The target was a leucine-rich repeat domain-containing protein from Alistipes.

Target sequence: MIGCKYYNCSNLQFATFGRNITEIEDNAFYGCTSLRFITLGDCVETIGSYAFYGGTQTNTMKILTACVTLPASIKSIGNYAFRNRNIENVYCKSLIPPSLEGPNVFGNDWYFSGKCQYYVPMSAVDDYKKALYWKDLGDNIVGYDFK

Starting minibinder: DRAVQERGGILATADRYNDNPDNHVVAVSAPAGVEIEVTSTEVAPRVWDVTVRAGDREYRFRLTLR

Co-folded model of the target and the binder:
Amino acid sequence: MIGCKYYNCSNLQFATFGRNITEIEDNAFYGCTSLRFITLGDCVETIGSYAFYGGTQTNTMKILTACVTLPASIKSIGNYAFRNRNIENVYCKSLIPPSLEGPNVFGNDWYFSGKCQYYVPMSAVDDYKKALYWKDLGDNIVGYDFK
Amino acid sequence: DRAVQERGGILATADRYNDNPDNHVVAVSAPAGVEIEVTSTEVAPRVWDVTVRAGDREYRFRLTLR
């Protein structure tokens, strides 16, 4: 059952979260296909399953999201949370890889010729490359200097 | 507890995210085919200044939740 305010809001192009939000609920922005930038508040620790799921796309070549930015506080991300968005870039500021609650947090159900780059703290690259499900991203994990 | 303003087809809202009174979402919607860039700043507790650029036009909103 869908209990979120922004379910399938296809005209929603921007959302930002208040500074005290620690949890993004399951399905919160399910099917919000116009969110080109997803930047979460600095205190978010958990992202629910399907929270930003892109849904079924008829144009699988369309990039729905240019950038996702995950705060340093991030600890866990639900399965399918960022699935089916053809994301170009993810910036994950956490020194400790957040737990991915399944193999489908990122990526698409279809082939997409673009590649997502996953920017993580320089000091954490090896940890991300060993972490469950993160390791499957391989050389797409890249060190970044978060100032 | 919701603030809503609309200008030029651009809808800006501030709303409670859940039952926690400190958990808010600022959201901006635009018509299909209108791409926007948004800057949102909480300038005081429960008060946001939101600037939306759509091509050459700029829309400014102040959203206040009691």

All structures and changes in binding were predicted by computation, not measured.

## Round 1: positions 24, 40 and 51

Editing H to Y at position 24, S to H at 40 and T to R at 51 left predicted affinity about level. On binder strand 3, Y24 kept its backbone hydrogen bond to target G18 and also leaned against that glycine. On strand 4, H40 reached target T16 as well as F14, while position 51 stayed clear of the target. The extra contact brought no evident benefit, and the starting design remained the reference.

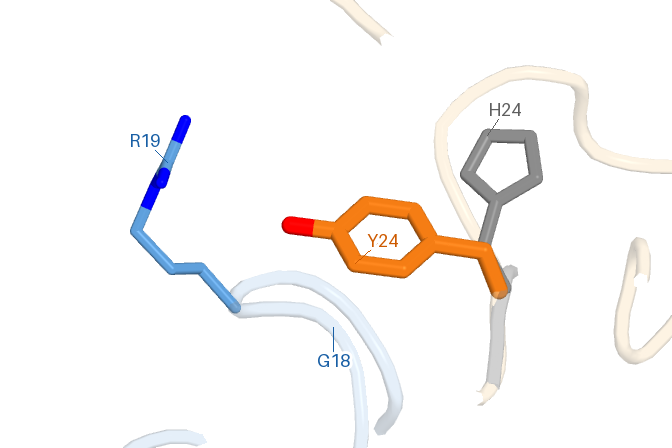
H to Y at position 24 near target G18 and R19, with the old side chain gray, the new one orange and target residues blue. In every panel, a dashed line is a polar contact in that particular model; some don't hold up in repeat predictions, and the text doesn't count them.

## Round 2: position 8

After G to A at position 8, the binder was predicted to bind more tightly, and it became the reference. Neither residue held a contact with the target, and the only new feature, binder R2 near the like-charged target K5, did not explain the gain. Alanine may have steadied this loop by restricting its backbone.

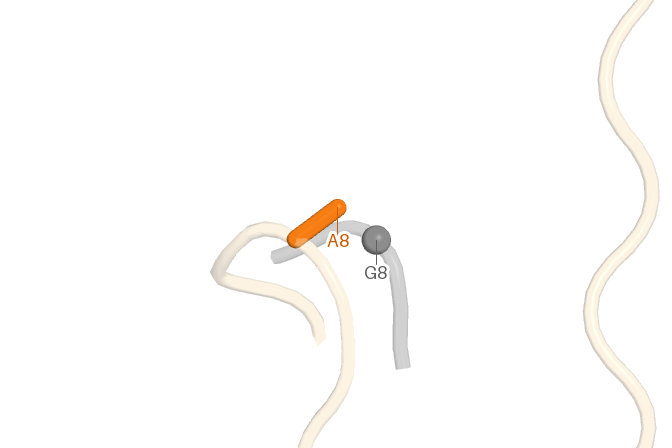
G to A at position 8, with no target residue close enough to draw.

## Round 3: positions 24 and 27

With H to Y at position 24 and A to L at 27, the binder outperformed the reference in prediction, and both edits were kept. A27, on strand 3, had touched only target Y6, whereas leucine extended to L12, A15 and F29 too. Y24 retained the backbone bond to target G18 but lost the packing there, and binder D15 and V26 stopped packing against target K5 and T16, respectively. Filling a hydrophobic patch with leucine was the likeliest source of the gain, though that edit was never tested alone.

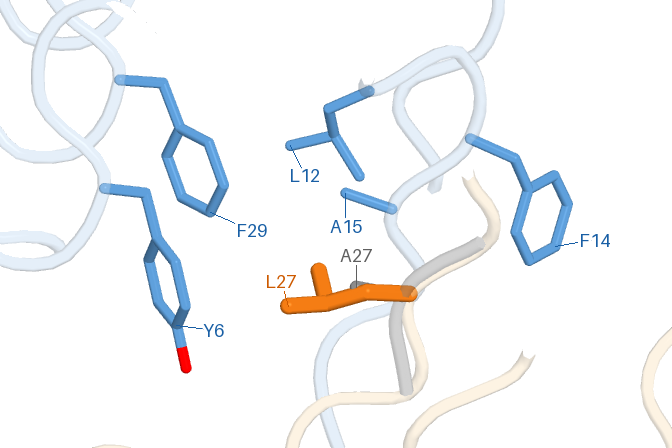
A to L at position 27 among target Y6, L12, F14, A15 and F29.

## Round 4: positions 35, 38 and 47

Between the reference and a variant with E to L at position 35, V to A at 38 and V to T at 47, the better predicted binder was the variant, which took over. Loop residue E35 had rested against target R36, while leucine only grazed R36 and Q13. The smaller A38 still met target F14, and position 47 remained off the interface. These contacts did not account for the improvement.

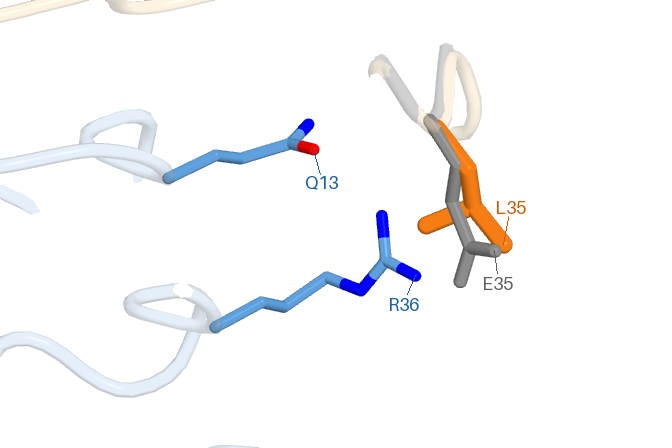
E to L at position 35 beside target Q13 and R36.

## Round 5: positions 15, 39 and 58

Editing D to A at position 15, T to S at 39 and E to R at 58 raised predicted affinity, and all were carried forward. Alanine on strand 2 gave up a salt bridge to target K5 and a hydrogen bond to Y6, and binder Y17 also came away from Y6. Position 39 still brushed target F14, and 58 made no lasting contact. The cause of the gain was unclear, but the salt bridge appeared dispensable, as exposed ones often are.

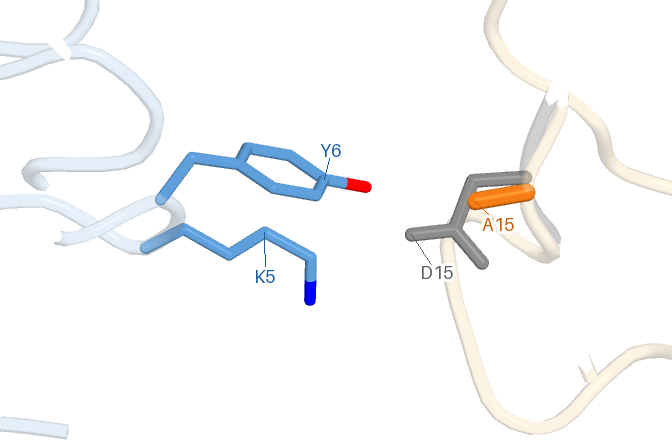
D to A at position 15 near target K5 and Y6.

## Round 6: positions 27, 28 and 42

After L to I at position 27, V to T at 28 and E to K at 42, the binder was expected to bind far more loosely, and no reliable complex emerged. Isoleucine's earlier branching may have fitted the leucine's patch poorly. Threonine introduced a hydroxyl where valine had lain against target F14, and lysine put a positive charge where glutamate had paired with target R19. Any of these could have contributed.

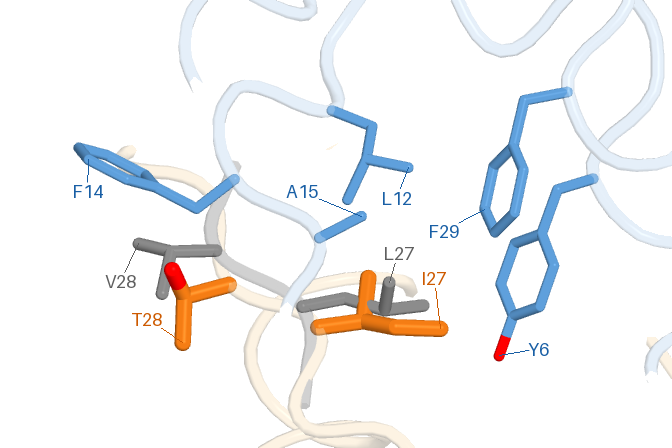
L to I at position 27 and V to T at 28, with target Y6, L12, F14, A15 and F29.

## Round 7: position 30

With A to T at position 30, the modelled binder fell far short of the reference. This loop residue kept its backbone bond to target N11 and added a hydrogen bond to Q13, while binder S40 settled against target F14. The contacts did not explain so large a drop; a branched side chain may have strained the loop just past strand 3.

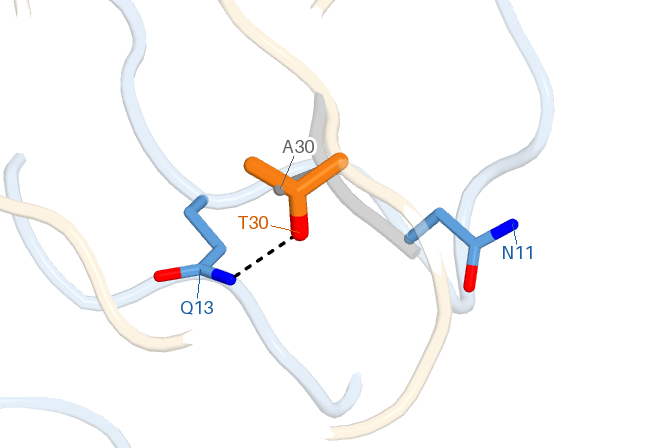
A to T at position 30 beside target N11 and Q13.

## Round 8: positions 25, 28 and 36

Between the reference and a variant with V to I at position 25, V to A at 28 and I to N at 36, the prediction favored the reference. I25 reached target F29 as well as F17, and A28 preserved the backbone bonds to target Q13 and F14 and the packing on F14. N36, however, lost isoleucine's backbone bonds to target Q13 and R36 and its packing on Q13.

Binder A30 and L35 gained backbone bonds to Q13 as V34 lost its own, and binder Y17 let go of target I24 and E25. The rearranged loop contacts may have outweighed the gains.

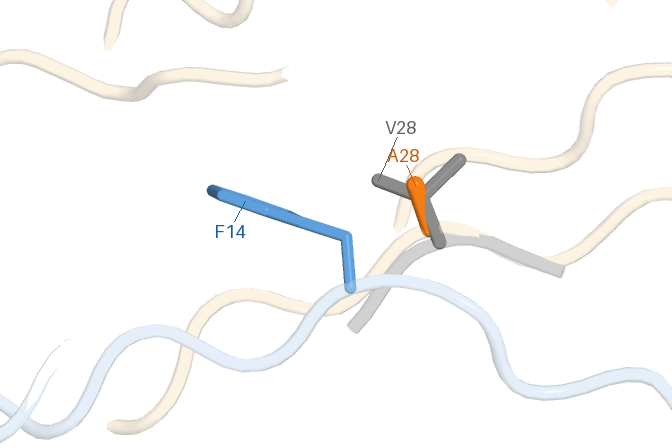
V to A at position 28 beside target F14.

## Round 9: position 25

Editing V to A at position 25 lowered predicted affinity. Alanine still touched target F17 from strand 3, but probably buried less of the aromatic ring. Valine's greater preference for strands may also have mattered.

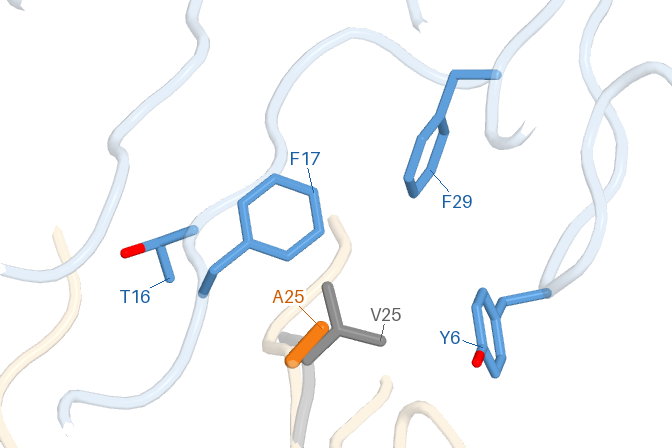
V to A at position 25 with target Y6, T16, F17 and F29.

## Round 10: positions 16 and 40

After R to Q at position 16 and S to Y at 40, the binder was predicted to bind more loosely. Position 16 had no stable target contact in either form. Serine had skimmed target F14 and T16, whereas tyrosine lay against T16 alone. That firmer contact did not explain the decline, which could have come from either edit.

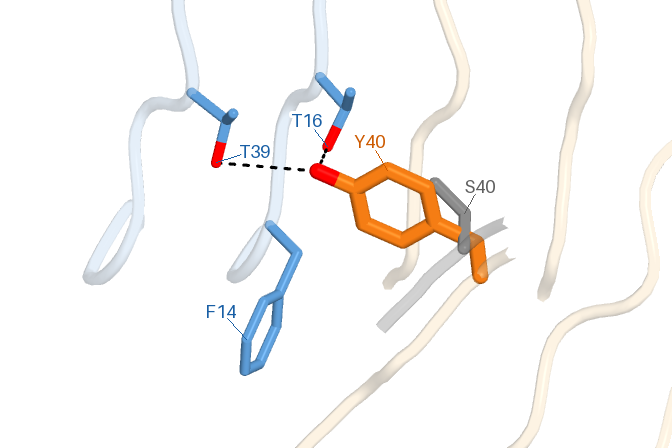
S to Y at position 40 near target F14, T16 and T39.

## Round 11: positions 25 and 28

With V to H at both positions 25 and 28, the binder greatly underperformed the reference in prediction and could not be placed reliably. The valines had covered target F17 and F14, respectively. Larger, more polar rings probably suited these hydrophobic surfaces poorly and may have disturbed the backbone pairing between them.

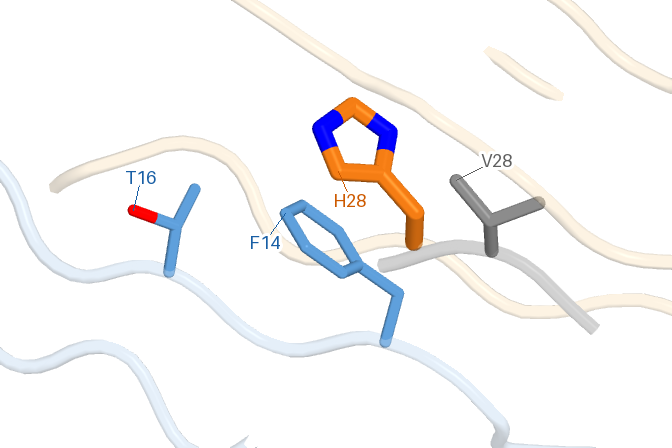
V to H at position 28 near target F14 and T16.

## Round 12: positions 17, 24 and 35

The reference was predicted to bind better than a variant with Y to M at position 17, Y to I at 24 and L to I at 35. From its loop, Y17 had spanned target F17, I21 and I24, with hydrogen bonds to K5 and the E25 backbone. Methionine, lacking the ring and hydroxyl, kept only F17, a plausible cause of the decline.

Binder I24 retained the backbone bond to target G18, and I35 had only a glancing hold on target R36 and Q13. New packing of binder I36 on target F14 and a salt bridge from binder E37 to target R36 did not compensate.

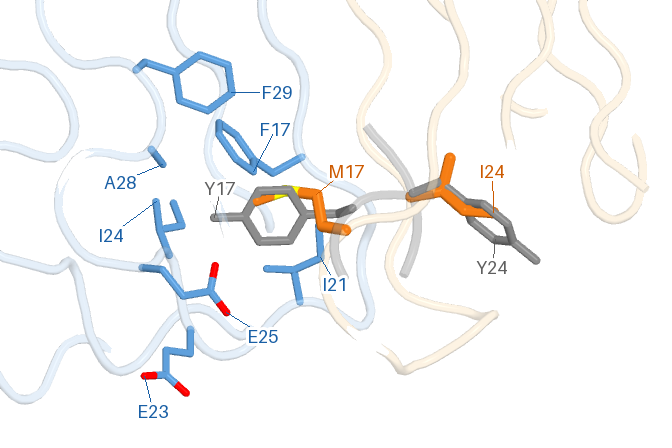
Y to M at position 17 and Y to I at 24, with target F17, I21, I24 and E25 among the residues drawn.

## Round 13: position 34

Editing V to E at position 34 left predicted affinity essentially flat, and the reference stood. This loop residue bonded to target Q13 through its backbone in both forms, which probably explained its tolerance of a charge. Binder S40 also moved against target F14, to no clear effect.

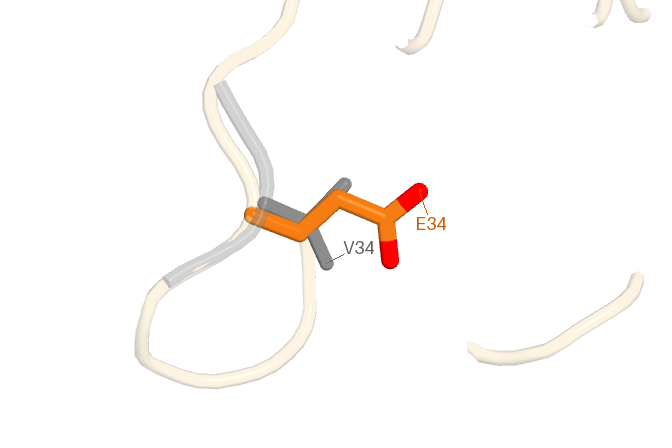
V to E at position 34, with no target residue close enough to draw.

## Round 14: positions 31 and 42

After P to S at position 31 and E to D at 42, weaker binding was expected. Serine lost proline's faint contact with target N11, while aspartate on strand 4 kept the salt bridge to target R19. A more flexible loop or the shorter acid's reach could have been responsible.

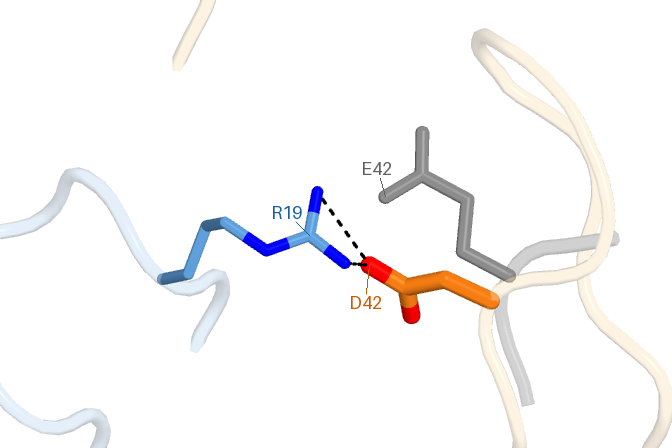
E to D at position 42 opposite target R19.

## Round 15: positions 28, 36 and 40

With V to K at position 28, I to V at 36 and S to N at 40, the binder fared far worse than the reference in prediction, with no dependable binding arrangement. Lysine brought a charge to the site facing target F14, perhaps the greatest disruption. Valine shortened the side chain that had covered target Q13, and asparagine enlarged one that had only skimmed target F14 and T16.

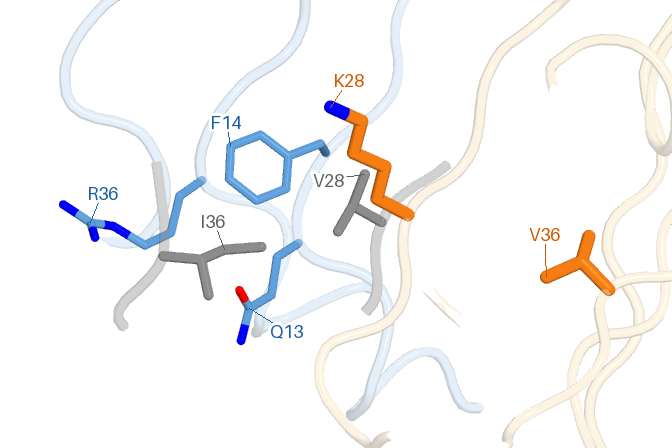
V to K at position 28 and I to V at 36, with target Q13, F14 and R36.

## Round 16: positions 23 and 27

Between the reference and a variant with N to M at position 23 and L to N at 27, the reference was by far the better predicted binder; the variant had no trustworthy placement. Loop residue N23 had rested on target I21, and L27 on target Y6, L12, A15 and F29. Burying a polar amide in leucine's hydrophobic patch would probably have been costly, although the methionine could not be excluded as a cause.

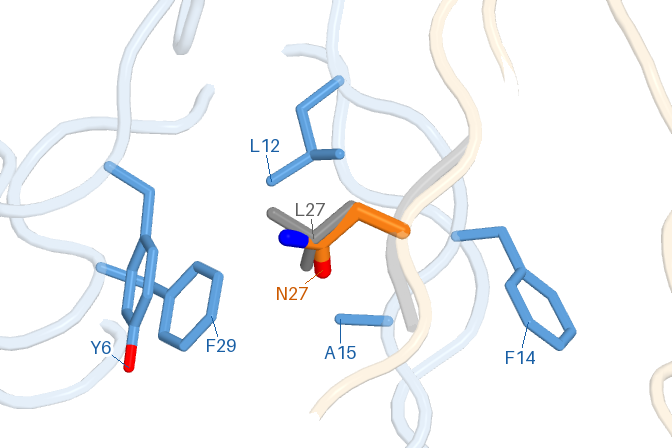
L to N at position 27 among target Y6, L12, F14, A15 and F29.

## The resulting design and its interface

The best design was the reference from round 5, combining the edits of rounds 2 through 5. It was predicted to bind far better than the start, with a confidently modelled interface.

Final sequence: DRAVQERAGILATAARYNDNPDNYVVLVSAPAGVLIEASSTEVAPRTWDVTVRAGDRRYRFRLTLR

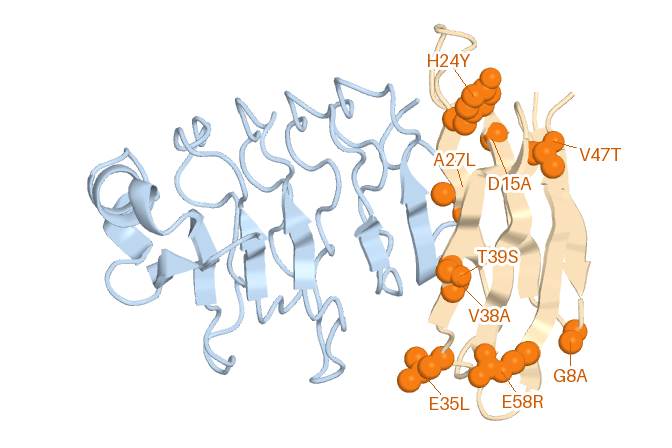
The whole final complex, with the target pale blue, the binder pale orange and side chains that differ from the start as orange spheres.

The predictions favored a binder that paired its backbone, at positions 24, 26, 28 and 30, with the target stretch from N11 to G18. Along that segment they favored hydrophobic side chains of particular sizes: valine at 25 against target F17, leucine at 27 against Y6, L12, A15 and F29, and valine at 28 against F14. Around it, the best design held tyrosine at 17 over target F17, I21 and I24, isoleucine at 36 against Q13, and glutamate at 42 opposite R19. Much of this evidence came from grouped edits.

The predictions argued against polar or charged replacements at binder positions 25, 27 and 28 and, from single edits, against alanine at 25 and threonine at 30. Position 34 tolerated a charge, alanine was preferred to glycine at 8, and the salt bridge to target K5 could be spared. Added contacts alone were a poor guide to predicted binding.